Client: What is the target, and where does the nanobody sit?

Consultant: It is a putative endonuclease from Thorsellia anophelis, possibly just one domain. The site spans a strand, a helix and the loops after them. Every structure and outcome here reflects a model's prediction, with nothing measured at the bench.

Client: Here is the target: MIIINDSTSNPITNTDWCLYMIEDRYESIYTGITNNLTKRFLAHQKGKGAKALRGKSPLRIVYVLTELTHKKAAQLEYKIKQLPRAQKLKIILGEFNPLELI

And the starting nanobody: QVQLVESGGGLVQAGGSLRLSCAASGFTSDNYQMAWYRQAPGKEREWVAAINVLTDVTRYADSVKGRFTISRDNAKNTVYLQMNSLKPEDTAVYYCNVQPLSASSSGTDYWGQGTQVTVSA

Modelled complex:
């Protein structure tokens, strides 16, 4: 997969972003967004990513929604972070479409 | 266009096994969740099992845990449901479902036509 540099793209039409969820060793669900999931997940695994995930390996990605603009990804992240764990699990299982939140 | 073809249904005695297959074709994205649902006569369609194709995370309904196993063959775009220790309560039409997990395709689920599973006492 080729990642297009944001400096060469129209930000409104750029759909390189994804929203993802990570389950940590305590089975807690972390929500994040990125335009390079491979790089971001590696940083989380190495303890150089989100503070909330440090020391909580092993980590696994349990959900990815792709082809988002940065704006939509940020809106979804904000909404999803406020959800109870049970609703996050419904998203992970495909029982609820998270795009309905925005 | 996306096509889903289920196979492997049939009549089986309680305690027996069946393996369902769902062959997917015609899709253009690589980010999907694939799932099995079932619908018994007079009941609402219910989720049975799912697998995320990017993460390989599997989930099962409580009623089938320990008896059913979902798997996939990435090279063939095929999802399987191995059903062991079948009970009469498992009698239903089983549907394959593909849910794209990209914003450009979200909101358009794809469904197979279903395959009948009948478990006799």

Numbering is sequential along each chain, with no antibody scheme. What does Arg59Ser + Ala103Arg + Ser104Ala do to the binder?

Consultant: It is predicted to weaken binding greatly. Originally, binder Arg59 touches target Leu93, while Ala103 and Ser104 hydrogen-bond to target Thr66 and Glu67. Alanine cannot replace serine's hydroxyl, but without a reliable pose the cause is uncertain.

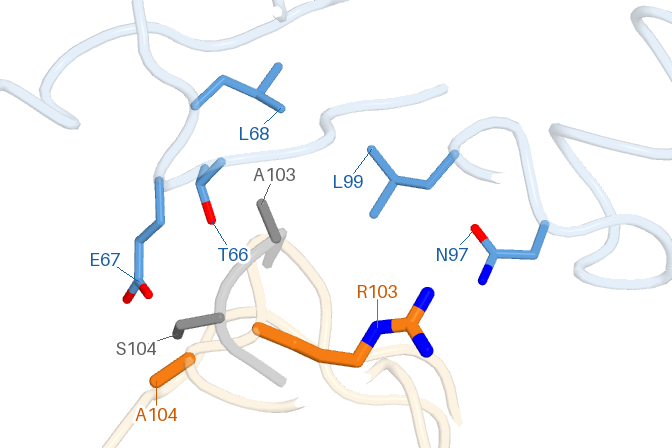
Ala103Arg + Ser104Ala overlaid on the earlier pose, with old side chains gray, new ones orange and target residues, including Thr66 and Glu67, blue. Throughout, dashed lines are the polar contacts of just the one model drawn; the text goes by what most predictions agree on, which may be fewer bonds.

Client: And Asn31Tyr + Leu54Phe + Ser102Phe?

Consultant: This variant is much less likely to bind, by the model. The original residues meet target Val64, Thr66 and Glu67. Three aromatic rings may crowd that stretch, though no dependable structure emerges.

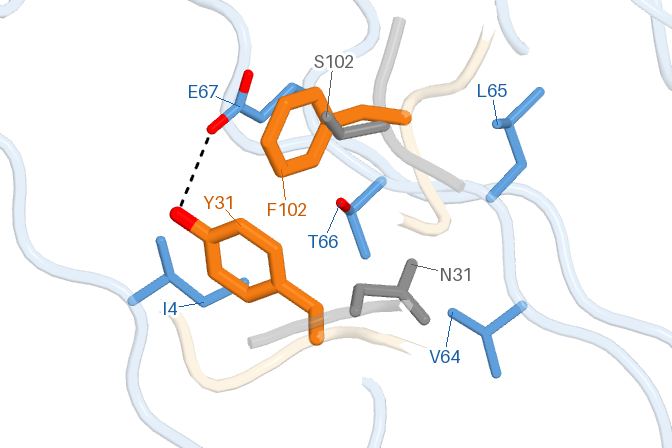
Ser102Phe + Asn31Tyr near target Val64, Thr66 and Glu67.

Client: What about Ser102Gln + Ala103Val?

Consultant: Those changes are expected to reduce affinity sharply. Binder Ser102 rests against target Glu67, and Ala103 pairs backbones with target Thr66. Larger side chains might disturb this close approach, but their placement is unresolved.

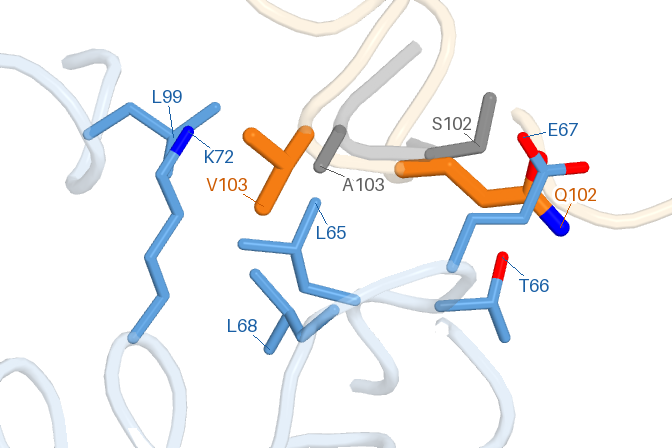
Ala103Val + Ser102Gln overlaid on the earlier pose, beside target Thr66, Glu67 and Leu68.

Client: How does Gln33Ile + Gln99Arg + Ser106Gly fare?

Consultant: It is predicted to bind more tightly and becomes the parent sequence. Binder residue 33 trades a hydrogen bond to target Leu93's backbone for packing, plausibly a good match between nonpolar residues. Arg99 keeps the bond to target Gly94's backbone, while Gly106 gives up one to target Asn97. Elsewhere, binder Trp47 gains contact with target Glu95, and binder Asn31 loses its bond to target Thr66. No single change can take the credit.

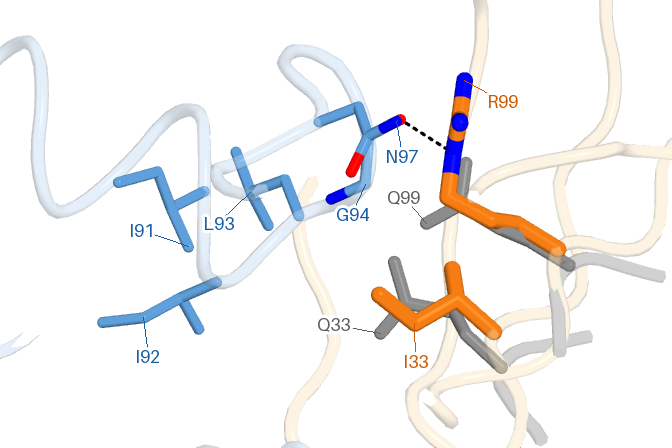
Gln33Ile + Gln99Arg with target Leu93, Gly94 and Asn97.

Client: From that parent sequence, what of Leu54Tyr + Leu101Tyr + Gly107Asp?

Consultant: Binding is predicted to weaken substantially. The two leucines lie against target Val64 and Tyr63, respectively, where tyrosines may be too bulky. The model cannot place this variant reliably.

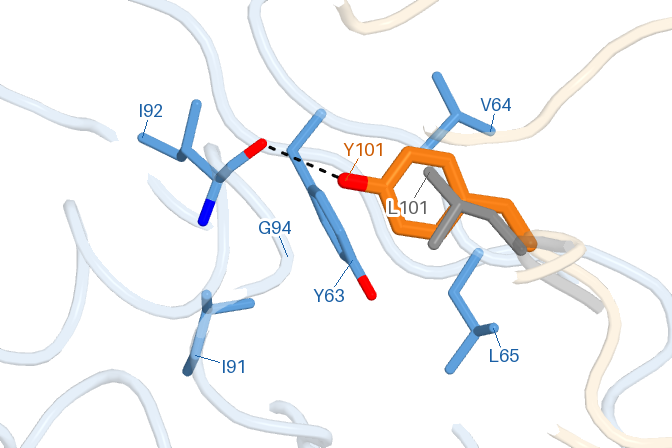
Leu101Tyr near target Tyr63 and Val64.

Client: And Ser102Pro + Ser104Thr?

Consultant: By the model, it is far less likely to bind. Both serines contact target Glu67. Proline restricts the backbone and could distort this binder loop, though there is no trustworthy pose to confirm it.

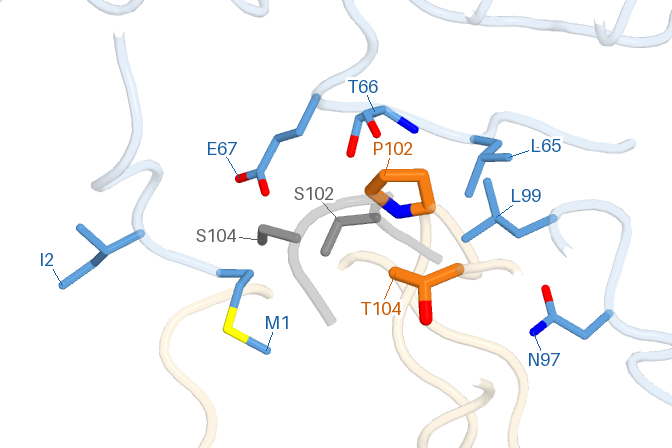
Ser102Pro + Ser104Thr overlaid on the earlier pose, near target Thr66 and Glu67.

Client: What happens with Ile33Val + Pro100Lys?

Consultant: The pair is expected to reduce affinity. Valine still touches target Leu93, and binder position 100 has no lasting contact either way, so the contacts leave this unexplained.

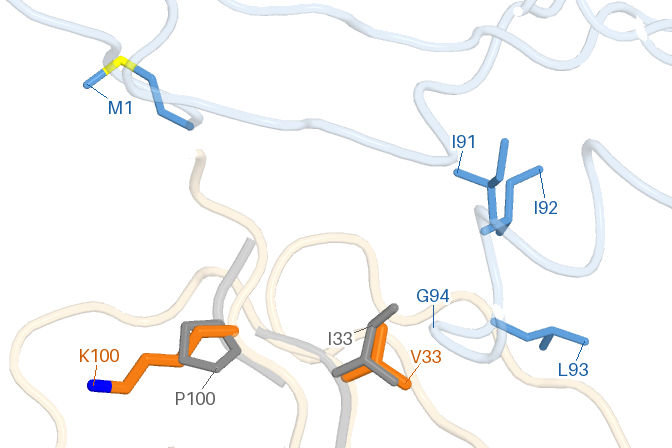
Ile33Val + Pro100Lys with target Leu93 and Gly94.

Client: How about Ile33Arg + Ala103Gly + Ser104Thr?

Consultant: That variant is predicted to bind more weakly. Binder residue 33 leaves target Leu93 for a hydrogen bond to target Gly94's backbone, and Gly103 loses alanine's contact with target Leu68. Bonds to target Thr66 and Glu67 survive, suggesting that lost nonpolar packing matters.

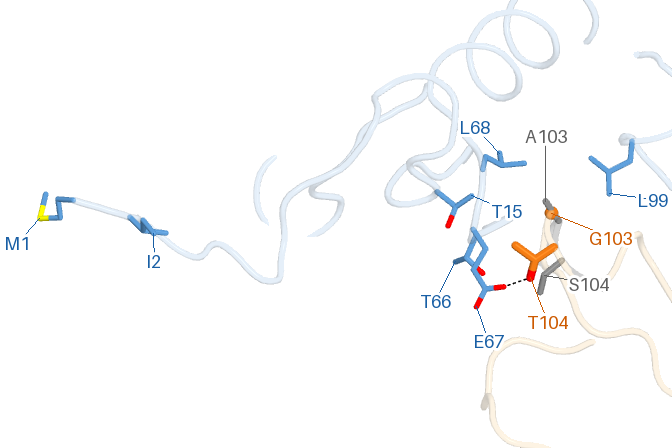
Ala103Gly + Ser104Thr beside target Thr66, Glu67 and Leu68.

Client: And Val57Ile + Leu101Phe?

Consultant: Together they are predicted to weaken binding severely. Binder Val57 and Leu101 sit on target Val62 and Tyr63. Both replacements stay hydrophobic, so size or shape may be the problem, but no clear pose emerges.

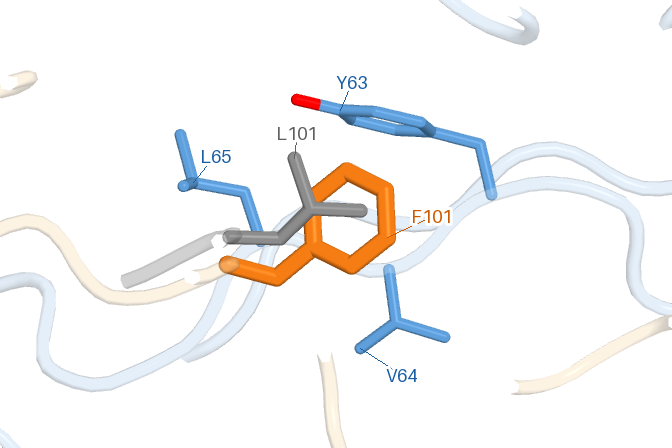
Leu101Phe near target Tyr63, Val64 and Leu65.

Client: What does Ile33Leu + Ser104Ala + Gly106Ala do?

Consultant: It is expected to reduce affinity. Binder Leu33 still meets target Leu93, and Ala106 only grazes the surface. Ala104 loses the hydrogen bond to target Glu67, a plausible cost. Binder Trp47 also leaves target Glu95, although binder Asn31 regains its bond to target Thr66.

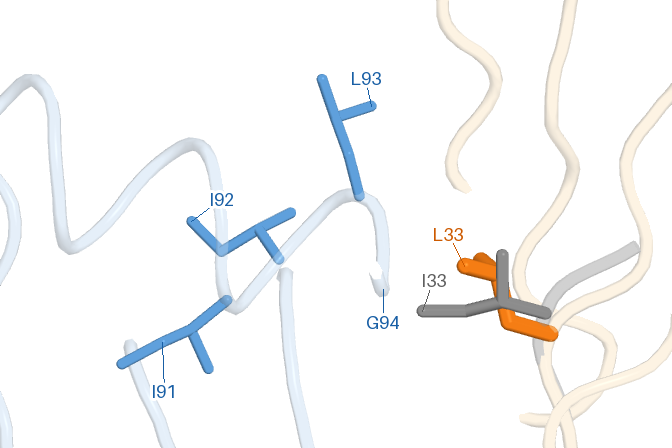
Ile33Leu beside target Ile92 and Leu93.

Client: And Leu54Ile + Gly106Leu?

Consultant: Weaker binding is predicted. Leu106 reaches target Leu65, Asn97, Pro98 and Leu99, where glycine makes little contact. However, binder residues 54 and 47 lose their packing against target Val64 and Glu95, which may outweigh that gain.

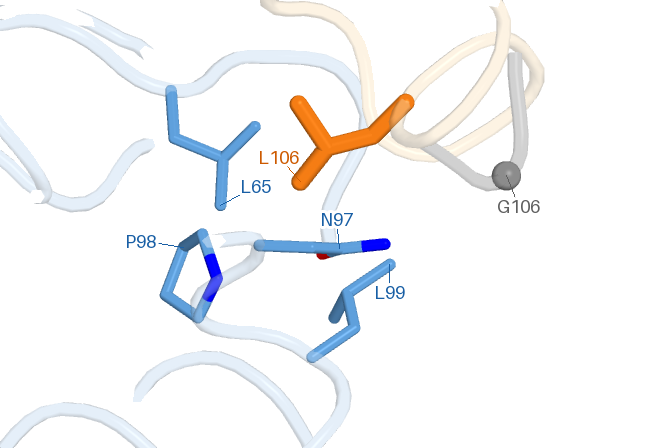
Gly106Leu with target Leu65, Asn97, Pro98 and Leu99.

Client: What about Ser29Phe + Ile33Gln?

Consultant: The model rates it less likely to bind. Binder position 29 has no stable contact before or after, while Gln33 returns from packing against target Leu93 to bonding with its backbone. That fits a preference for isoleucine without isolating it.

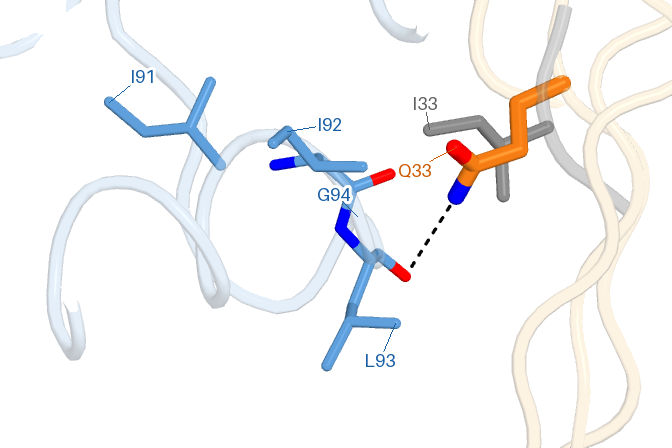
Ile33Gln near target Leu93 and Gly94.

Client: How does Arg59Tyr + Arg99Thr + Leu101Gln compare?

Consultant: It is expected to enhance affinity, making it the new parent sequence. Tyr59 removes a positive charge near target Arg60, probably easing repulsion, and covers target Ile92 as well as Leu93. Gln101 keeps leucine's contacts and adds a hydrogen bond to target Tyr63, which binder Ile33 now also touches. Thr99 loses the bond to target Gly94, so the changes may not all help.

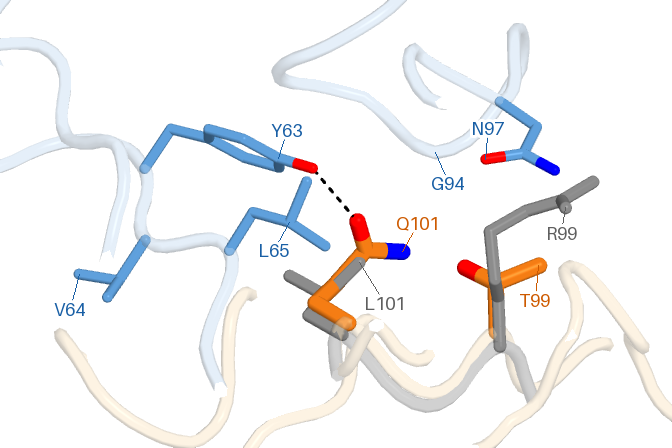
Leu101Gln + Arg99Thr with target Tyr63, Gly94 and Asn97.

Client: From there, what of Thr58Ile + Thr99Arg?

Consultant: This is predicted to strengthen binding, and both changes enter the parent sequence. Arginine's long side chain restores the bond to target Gly94's backbone and lies against target Asn97, which now bonds to binder Gly106's backbone. Binder position 58 makes no consistent contact either way, though it could contribute indirectly.

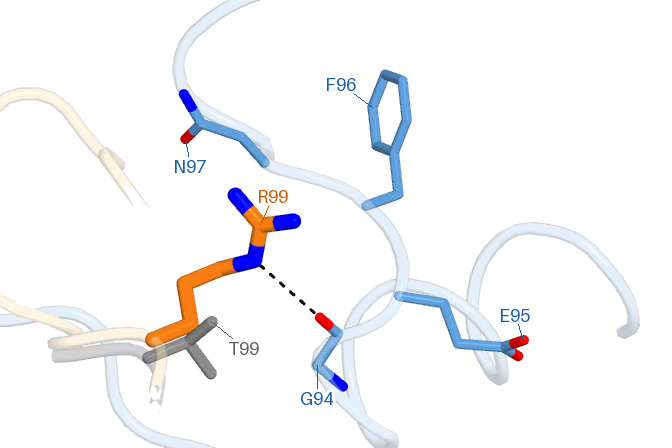
Thr99Arg beside target Gly94 and Asn97.

Client: And Arg99Tyr + Gln101Tyr?

Consultant: The variant is predicted to bind far more weakly. The replaced residues hydrogen-bond to target Gly94 and Tyr63. Rigid rings may be unable to match that geometry, but the new pose is too uncertain to tell.

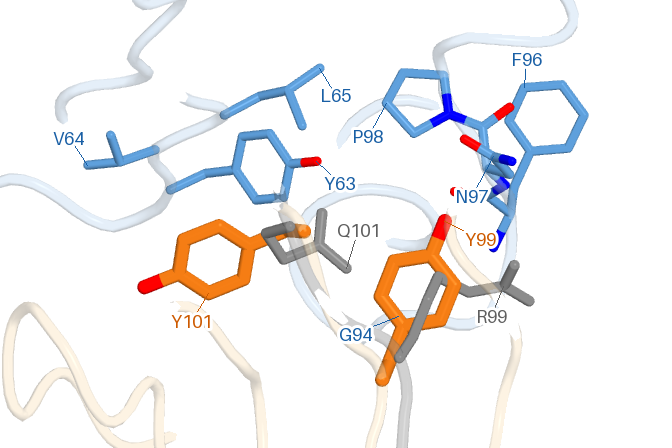
Gln101Tyr + Arg99Tyr near target Tyr63, Gly94 and Asn97.

Client: What about Asn52Phe + Arg99Asn?

Consultant: It is expected to reduce affinity greatly. Phe52 presses against target Tyr63 and Val64, on a strand that asparagine only brushes. Asn99 keeps the bond to target Gly94 but loses target Asn97. Binder Ile33 also loses target Tyr63 and Gly94, and binder Ala103 shifts from target Leu68 to Glu67. The new ring, the shorter residue 99, or both may unsettle the surrounding fit.

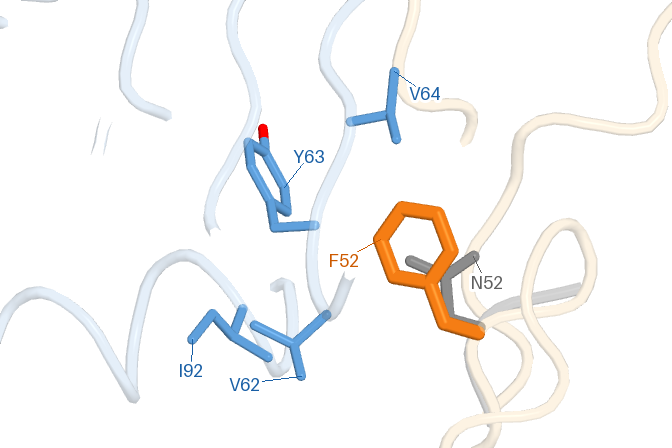
Asn52Phe with target Val62, Tyr63 and Val64.

Client: Which design comes out best overall?

Consultant: The one carrying Gln33Ile + Thr58Ile + Arg59Tyr + Gln99Arg + Leu101Gln + Ser106Gly. It is predicted to bind far more tightly than the start, with a confidently modelled interface.

Its sequence is: QVQLVESGGGLVQAGGSLRLSCAASGFTSDNYIMAWYRQAPGKEREWVAAINVLTDVIYYADSVKGRFTISRDNAKNTVYLQMNSLKPEDTAVYYCNVRPQSASSGGTDYWGQGTQVTVSA

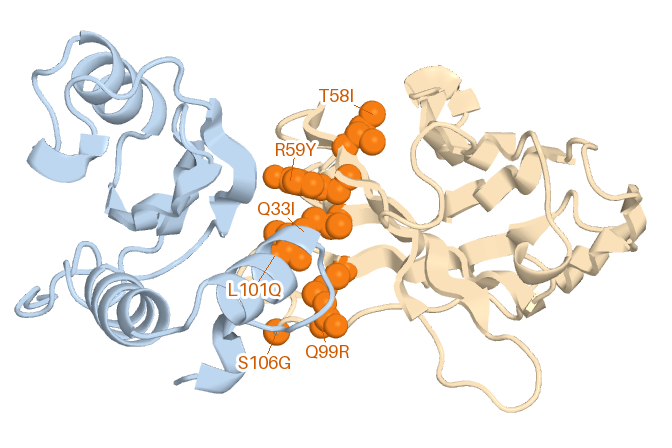
The final complex, with the target pale blue, the binder pale orange and side chains that differ from the start as orange spheres.

Client: So what does this target want from a binder?

Consultant: The predictions favor covering target Leu93 and its neighbors with nonpolar or aromatic side chains: binder Ile33, Trp47 and Tyr59, the last leaving no like charge beside target Arg60. They favor long, flexible hydrogen-bonding residues at binder 99 and 101, with arginine reaching target Gly94 and glutamine meeting target Tyr63.

Along target residues 61 to 66, modest side chains suit binder Asn31, Leu54, Thr55 and Val57. Small ones suit binder Ser102, Ala103, Ser104 and Gly106, preserving hydrogen bonds to target Thr66, Glu67 and Asn97.

The predictions discourage aromatics at binder 52, 54 or 101, extra bulk at 102 or 103, and replacing Ser104. Because every variant combines changes, these are patterns rather than isolated effects.